# Replacements in an antibody Fv against a Pseudomonadota DNA-binding protein

Target, a DNA-binding protein from Pseudomonadota (possibly a single domain): MRHTATPGTANAVRLSTEEAAGLLKIKPQTLRAALCRDGHYCGLRPVKMPNRFLLWPGDAVERLAAGEALK

Starting Fv: VH: EVQLVESGGGVVQPGRSLRLSCAASGFTFSRKMMHWVRQAPGRGLEWVAVILPIKNITHYVDSVKGRFTISRDNSKNTLYLQMNSLRAEDTAVYFCASSDITRYIRMAYWGQGTLVTVSS VL: DIQMTQSPSSLSASVGDRVTITCRASQSILKFLNWYQQKPGKAPNLLIFAASKLHSGVPSRFSGSGSGTEFTLTISSLQPEDFAAYYCLQIGDVHDTFGQGTRLEIK

Backbone model:
């Protein structure tokens, strides 16, 4: 079943690897290496798109950068 | 209501050390990305260092790397800059600044600065 | 490090003028660019974040545009209180970099 966009989800920002790395003040390769090695960066996990594009949850990136422990 | 107050500036000879402090109030200090930025007299702004709430992330401008250490004490709401092996080119007003960790907003709040003069 | 080239270095203008200041990044910084205003003897004030978004309390005569490597700050109708130094800041890398600054002076 195909998921349709829900009104109001426009506030749930998805970030590229470069954008997520910029907010965290790390190199994009640091995110990619952590994903390869551990499946996550400090509990942060992306969604993999059909074209191999990674989307990082913006709210989780901001919470992690603010020092919140992710699971 | 947000306040950042720097202290610890002064006149020192080259090769000596100083420690700057930045006392913060009016916000949740432990959740903020904190910065030091300096401005030599009559010159532009230069970013010096950043410390993120996530403990393993600090960065420094190349000219101070190995000599300066940024740190924070969340229990005292205080940011520090330990400056060792000071050089004449480190002479500047040093500002602390804070960033909300929201998308793209950086250095929205600044202190008044503290002057460091390094001279023989 | 990402280098930021800001131009002009100085600019003379009259009240009511439209003023444009530019910054060029040595590599793409997406929209990771801020603009600051600094008056003599004072700390900088944030004007624009994310290349184009006005910070709270900033007058609407200020606007920002651009993405990637080319960015502009525009003041649509210059006011007496706008005579100051202006700086761009890239925050898209692990090191932050300010432009050299633009001094905006009254003609």
């Amino acid at each position: 079943m195909r998921h349709t966009a829900t009104p109001g989800t426009a506030n749930a920002v998805r970030l590229s690897t470069e954008e997520a790395a910029g907010l965290l003040k790390i190199k994009p390769q640091t995110l990619r290496a952590a994903l390869c090695r551990d499946g996550h960066y400090c509990g942060l996990r992306p969604v993999k798109m059909p074209n191999r594009f990674l989307l990082w949850p913006g709210d989780a990136v901001e919470r992690l950068a603010a020092g919140e422990a992710l699971k | 209501e947000v306040q950042l107050v720097e202290s610890g500036g002064g006149v020192v000879q080259p090769g000596r050390s100083l420690r700057l402090s930045c006392a913060a109030s009016g916000f949740t200090f432990s959740r903020k990305m904190m910065h030091w930025v300096r401005q030599a007299p009559g010159r532009g702004l230069e970013w010096v260092a950043v410390i993120l709430p996530i403990k393993n992330i600090t960065h420094y401008v190349d000219s101070v790397k190995g000599r300066f250490t940024i740190s924070r004490d969340n229990s005292k709401n205080t940011l520090y800059l330990q400056m060792n092996s000071l050089r004449a080119e480190d002479t500047a007003v040093y500002f602390c600044a804070s960033s909300d960790i929201t998308r793209y907003i950086r250095m929205a709040y600044w202190g008044q600065g503290t002057l460091v003069t390094v001279s023989s | 490090d990402i280098q930021m080239t800001q131009s002009p270095s100085s600019l003379s203008a009259s009240v009511g003028d439209r003023v444009t200041i530019t910054c060029r990044a040595s590599q793409s910084i997406l929209k990771f660019l801020n603009w600051y205003q600094q008056k003599p003897g004072k700390a900088p004030n944030l004007l624009i974040f994310a290349a184009s978004k006005l910070h709270s309390g900033v007058p609407s005569r200020f606007s920002g545009s651009g993405s990637g490597t080319e960015f502009t700050l525009t003041i649509s109708s210059l006011q007496p209180e706008d005579f100051a130094a202006y700086y761009c800041l890239q925050i898209g890398d692990v090191h932050d970099t300010f432009g050299q600054g633009t001094r905006l002076e009254i003609k």

Binder residues carry H: (heavy chain) or L: (light chain), and target residues have no prefix. Numbering is sequential along each chain. All structures and binding outcomes here were computed, not measured.

The starting site comprised helical residues E19, G22–L24, E62 and L64–A66, the K25–K27 loop, and L15. K25 lay against H:M33, H:L52 and L:V94, formed a salt bridge with L:D96, and hydrogen-bonded to H:H59 and L:D93. Each round began from the parent sequence, the best design up to that point.

## Round 1: H:L52W and H:R103K

Together, H:L52W and H:R103K greatly reduced predicted binding. H:L52 in CDR-H2 had rested against L24 and K25, while H:R103 in CDR-H3 had touched L15 and L23 and hydrogen-bonded to E62 through its backbone. The variant could not be placed reliably. Tryptophan may have been too bulky, but neither replacement was tested alone.

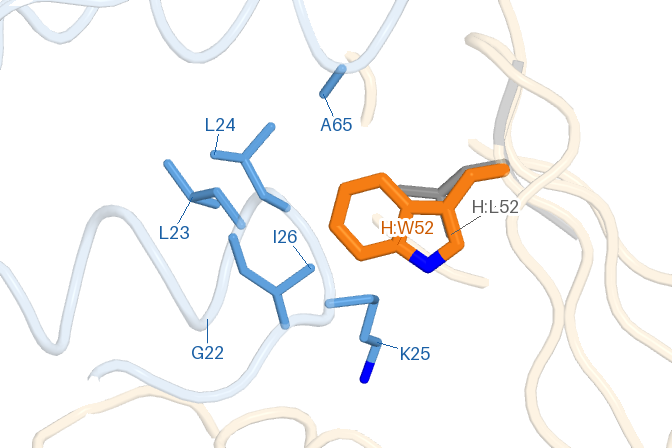
H:L52W overlaid on the parent pose near L24 and K25, with the old side chain gray, the new one orange and target residues blue. Only one of the repeated predictions is pictured each time, with dashes for its possible hydrogen bonds; the text follows the consensus of the predictions, so the two can differ.

## Round 2: L:D93N

L:D93N, in CDR-L3, caused a large predicted loss. The aspartate had formed a salt bridge with K27 and used its backbone to hydrogen-bond to K25. Asparagine is similar in shape but neutral, so the charge probably mattered, although the variant's pose was too uncertain to confirm this.

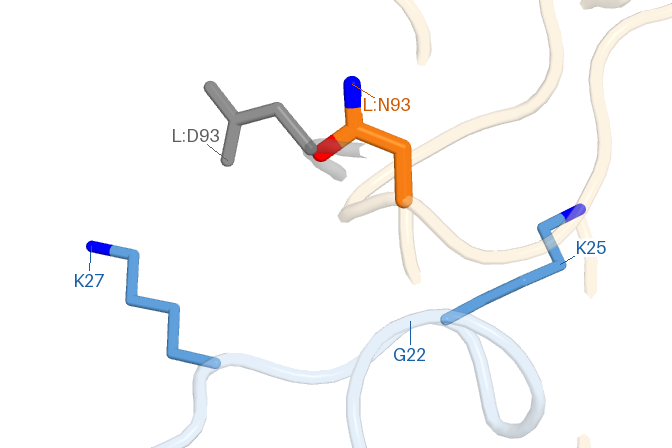
L:D93N beside G22, K25 and K27.

## Round 3: H:R103K and L:F32Y

Predicted binding was reduced by H:R103K with L:F32Y. L:F32 in CDR-L1 had covered E19, G22 and L23, and no dependable pose emerged for the variant. An added hydroxyl may have fitted poorly there, or lysine may have failed to reproduce arginine's packing against L15 and L23.

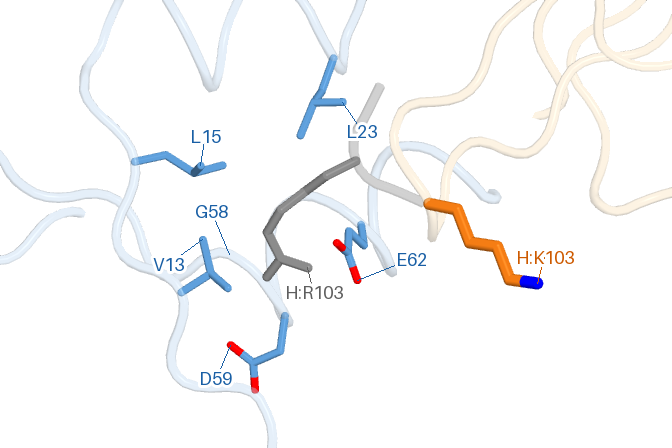
H:R103K with V13, L15, L23 and E62.

## Round 4: H:L52R and L:V94Y

Pairing H:L52R with L:V94Y brought a large predicted loss. The original aliphatic side chains had flanked the target loop, H:L52 at L24 and K25, and L:V94 along K25–K27. The new contacts could not be established. Crowding or a positive charge near K25 could have been responsible.

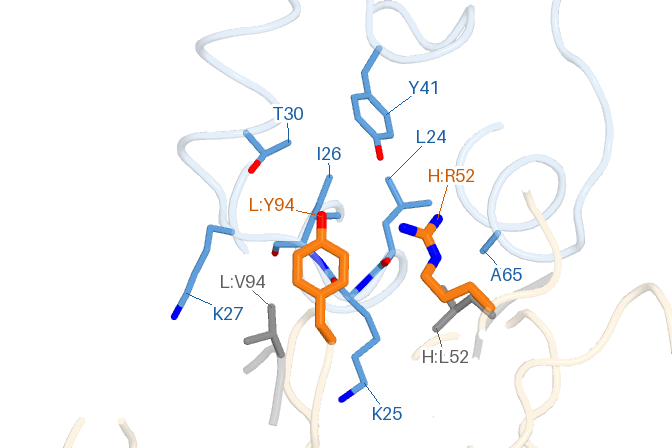
H:L52R and L:V94Y overlaid on the parent pose around L24–K27.

## Round 5: H:P53E

H:P53E sharply reduced predicted binding. This CDR-H2 proline had sat against A65 and A66, a small nonpolar patch with little to offer a carboxylate. Proline may also have held the loop's shape, but the variant gave no trustworthy pose to distinguish these explanations.

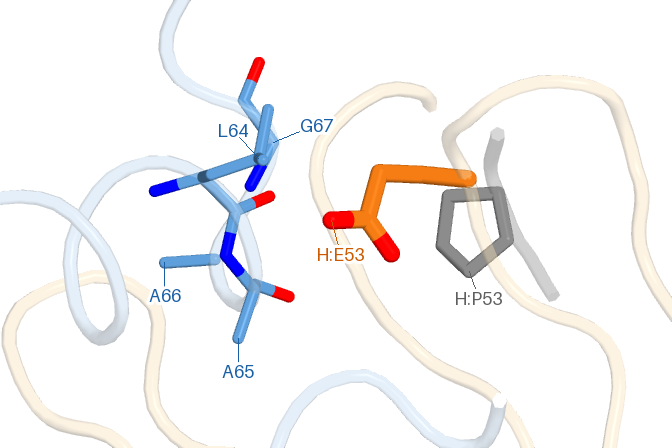
H:P53E near L64–G67.

## Round 6: H:I101N and L:D93N

A large predicted loss followed H:I101N with L:D93N. H:I101 in CDR-H3 had contacted E62 and A66, and the variant's placement was uncertain. Because L:D93N alone had already been very costly, this round said little about H:I101.

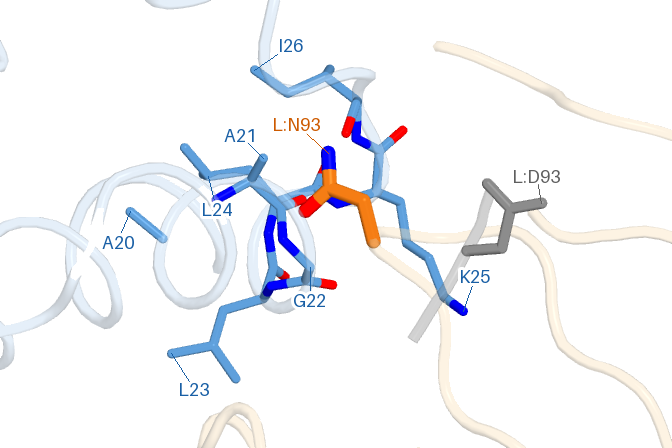
L:D93N overlaid on the parent pose near G22–I26.

## Round 7: H:I57L and H:I105L

H:I57L and H:I105L together improved predicted binding. H:57 in CDR-H2 still only grazed L24–I26 and no longer brushed Y41, while H:105 in CDR-H3 had no consistent contact before or after. Elsewhere, L:L30 reached E18, and H:R106 gained a hydrogen bond to the G22 backbone while approaching the like-charged K25. Moving the side-chain branch away from the backbone may have let the loops settle differently. Both replacements entered the parent sequence.

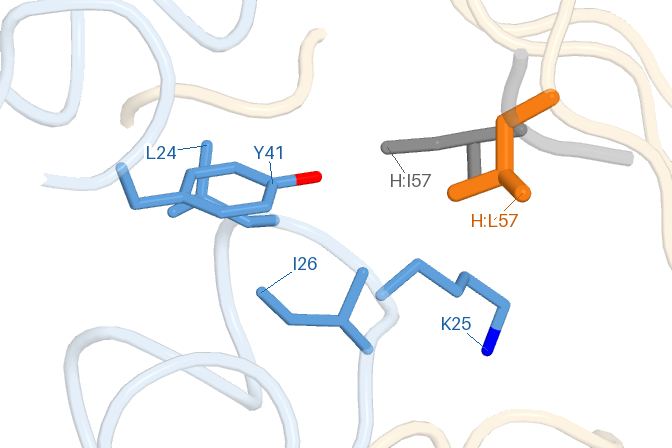
H:I57L with L24, K25, I26 and Y41.

## Round 8: L:G92M

With L:G92M, predicted binding was greatly reduced. The glycine had made no lasting target contact, and the variant lacked a reliable pose, so contacts did not explain the loss. CDR-L3 may have needed glycine's small size or backbone freedom to position the neighbouring L:D93.

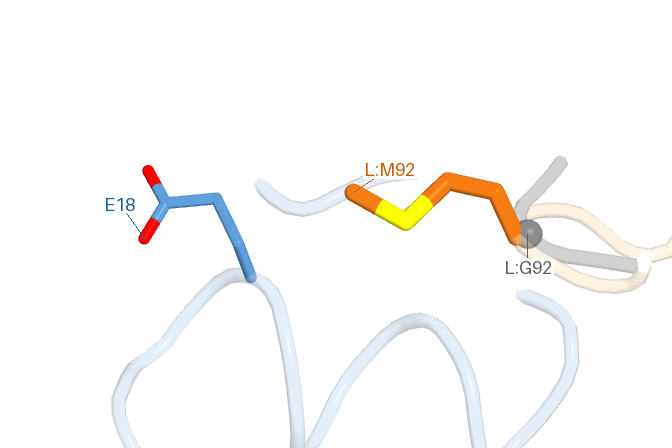
L:G92M overlaid on the parent pose, with E18.

## Round 9: L:K53S and L:H55Q

The CDR-L2 replacements L:K53S and L:H55Q gave a predicted gain. Serine gave up the lysine's contact with M1, and neither residue at L:55 engaged the target steadily. In CDR-H3, H:Y104 gained a hydrogen bond to E19, and H:L105 settled against L23 and K25. H:R106 lost its hydrogen bonds to the G22 and L23 backbones but also its closeness to K25. The benefit may therefore have been indirect, through better packing and less repulsion. Both replacements were carried forward.

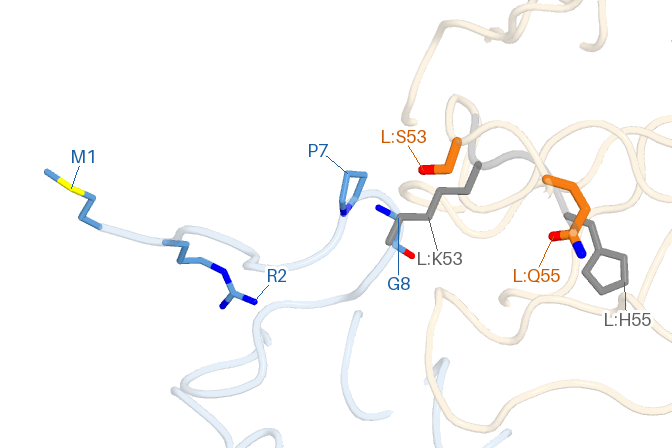
L:K53S and L:H55Q with M1, R2, P7 and G8.

## Round 10: L:I91N

Predicted binding improved with L:I91N in CDR-L3. Its backbone hydrogen bond to K25 persisted, and H:R103 picked up a contact with V13. A polar side chain may have suited the lysine's surroundings better than isoleucine, although no new local bond appeared. This variant became the parent sequence.

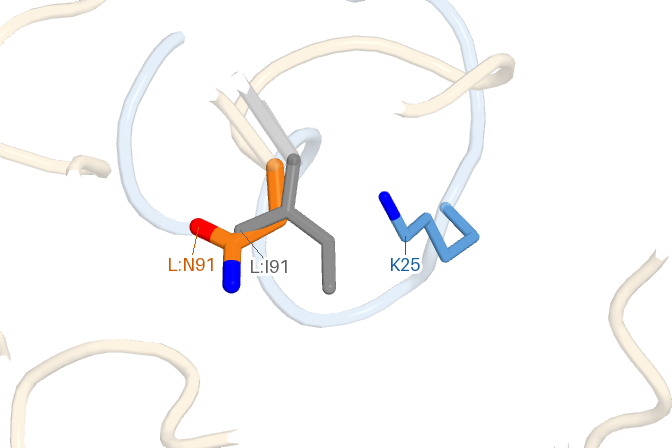
L:I91N beside K25.

## Round 11: H:Y104P and H:L105V

H:Y104P with H:L105V produced a predicted loss. Proline lost the tyrosine's hydrogen bond to E19 and only skimmed L23, whereas valine kept the leucine's contact with L23. H:I101 shifted from L23 and E62 to A66, and L:N91 lost its bond to K25. New H:R103 interactions, including a salt bridge with E62, apparently did not compensate.

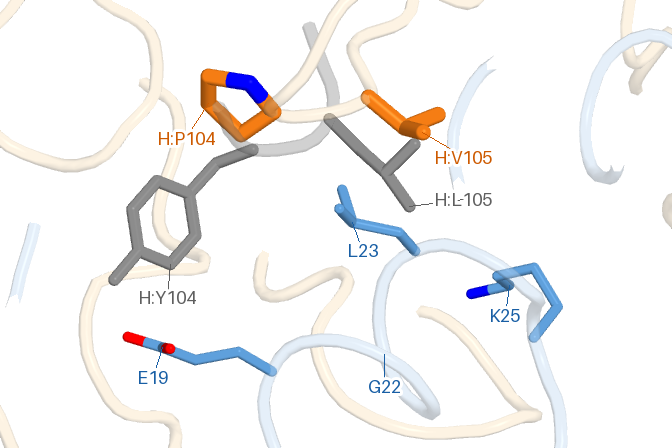
H:Y104P and H:L105V with E19, G22, L23 and K25.

## Round 12: H:Y104E

On its own, H:Y104E reduced predicted binding. The hydrogen bond to E19 disappeared, and glutamate made only marginal contact with L23. H:I101 also left L23, although H:R103 gained contacts there and at E62. An acidic side chain was probably a poor substitute for a hydrogen-bond donor facing E19.

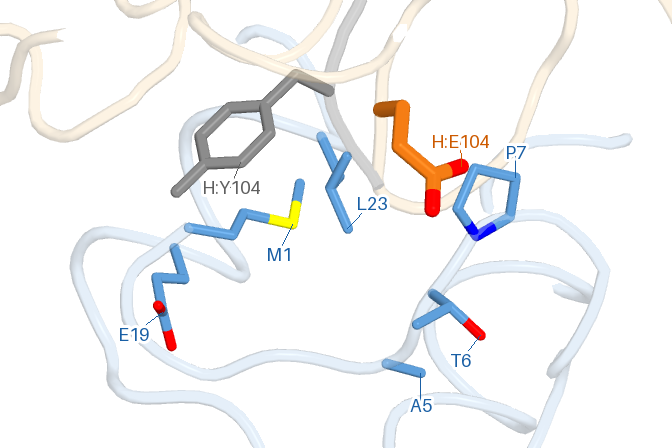
H:Y104E with E19, L23 and the target's N-terminal residues.

## Round 13: H:P53M and H:Y104I

Combining H:P53M and H:Y104I greatly reduced predicted binding. Methionine still touched A66, while isoleucine traded the E19 hydrogen bond for packing against L23. Contacts of H:R31 with A66, H:I101 with L23 and H:R103 with V13 vanished, although H:K55 reached C42. Both positions had been sensitive to single replacements, so either could have contributed.

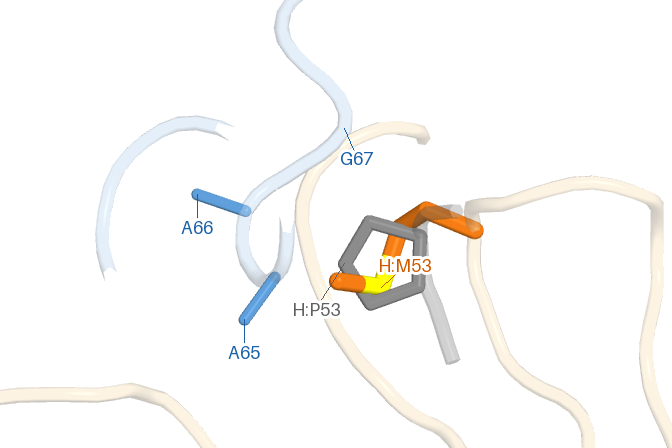
H:P53M near A65, A66 and G67.

## Round 14: L:L30I

L:L30I left predicted binding essentially unchanged. Both isomers lay against E18 and E19 from CDR-L1, suggesting that branching mattered little here. H:Y104 added packing against E19 without evident benefit, and the parent sequence kept leucine.

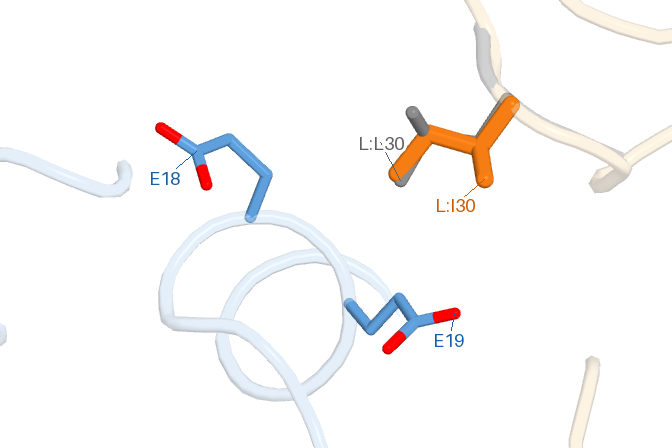
L:L30I beside E18 and E19.

## Round 15: H:H59F and H:T102S

H:H59F and H:T102S led to a large predicted loss. Phenylalanine, lacking ring nitrogens, could not keep the histidine's hydrogen bond from CDR-H2 to the K25 backbone. Serine just brushed E62, where threonine had made no stable contact. H:R103 also lost V13, and L:V94 lost K27. The missing hydrogen bond was a plausible cause, but it was not isolated.

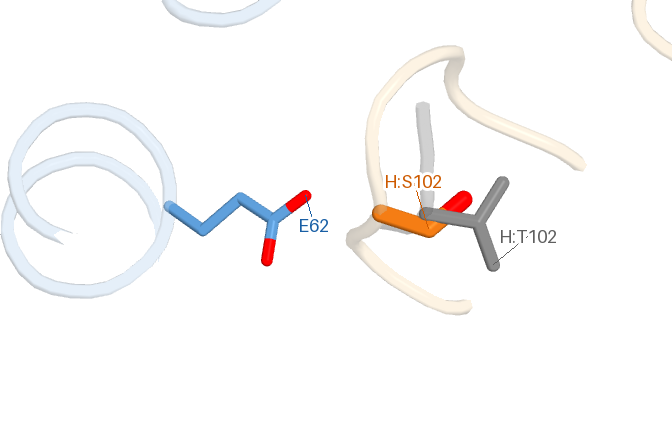
H:T102S near E62.

## Round 16: L:N91E

Predicted binding was about the same after L:N91E. The backbone hydrogen bond to K25 remained, and the added charge formed no salt bridge. The position seemed to accept either polar residue, and asparagine was retained.

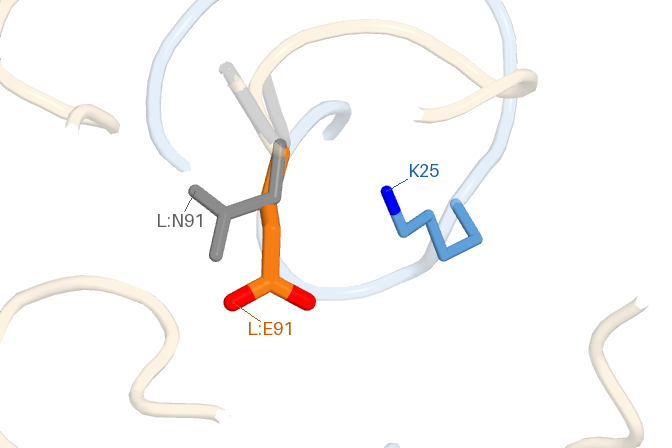
L:N91E beside K25.

## The final design and what the target favors

The best design came from round 10 and carried H:I57L, H:I105L, L:K53S, L:H55Q and L:I91N. Its predicted binding was greatly improved over the start, and its interface was modelled with confidence.

Final Fv: VH: EVQLVESGGGVVQPGRSLRLSCAASGFTFSRKMMHWVRQAPGRGLEWVAVILPIKNLTHYVDSVKGRFTISRDNSKNTLYLQMNSLRAEDTAVYFCASSDITRYLRMAYWGQGTLVTVSS VL: DIQMTQSPSSLSASVGDRVTITCRASQSILKFLNWYQQKPGKAPNLLIFAASSLQSGVPSRFSGSGSGTEFTLTISSLQPEDFAAYYCLQNGDVHDTFGQGTRLEIK

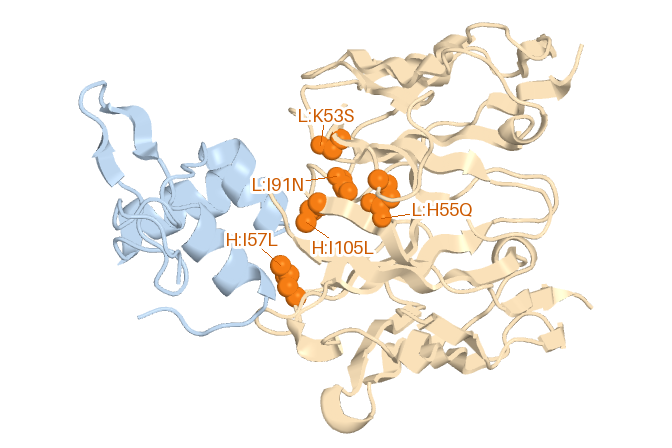
The final complex, with the target pale blue, the binder pale orange and side chains that differ from the start as orange spheres.

The predictions favor a binder that surrounds the K25–K27 loop. Acidic L:D96 and L:D93 pair with its lysines, H:H59 and the backbones of L:91 and L:93 supply hydrogen bonds, and medium-sized nonpolar residues at H:33, H:52 and L:94 pack around it. Nearby, they favor a polar residue at L:91 and glycine at L:92.

Along the helices, the modelled interface uses H:Y104 as a hydrogen-bond partner for E19, with hydrophobic L:F32, H:I101 and H:L105 around L23, and either leucine or isoleucine at L:30. H:P53 and H:I54 cover A66 and L64, while H:R31 pairs with E68 and H:R103 touches V13.

Single replacements argue against neutralizing L:D93, putting a bulky residue at L:92, or introducing acid at H:53 or H:104. The predictions also disfavor larger residues at H:52 and L:94 and removal of the H:H59 hydrogen bond, though that evidence came only from paired replacements.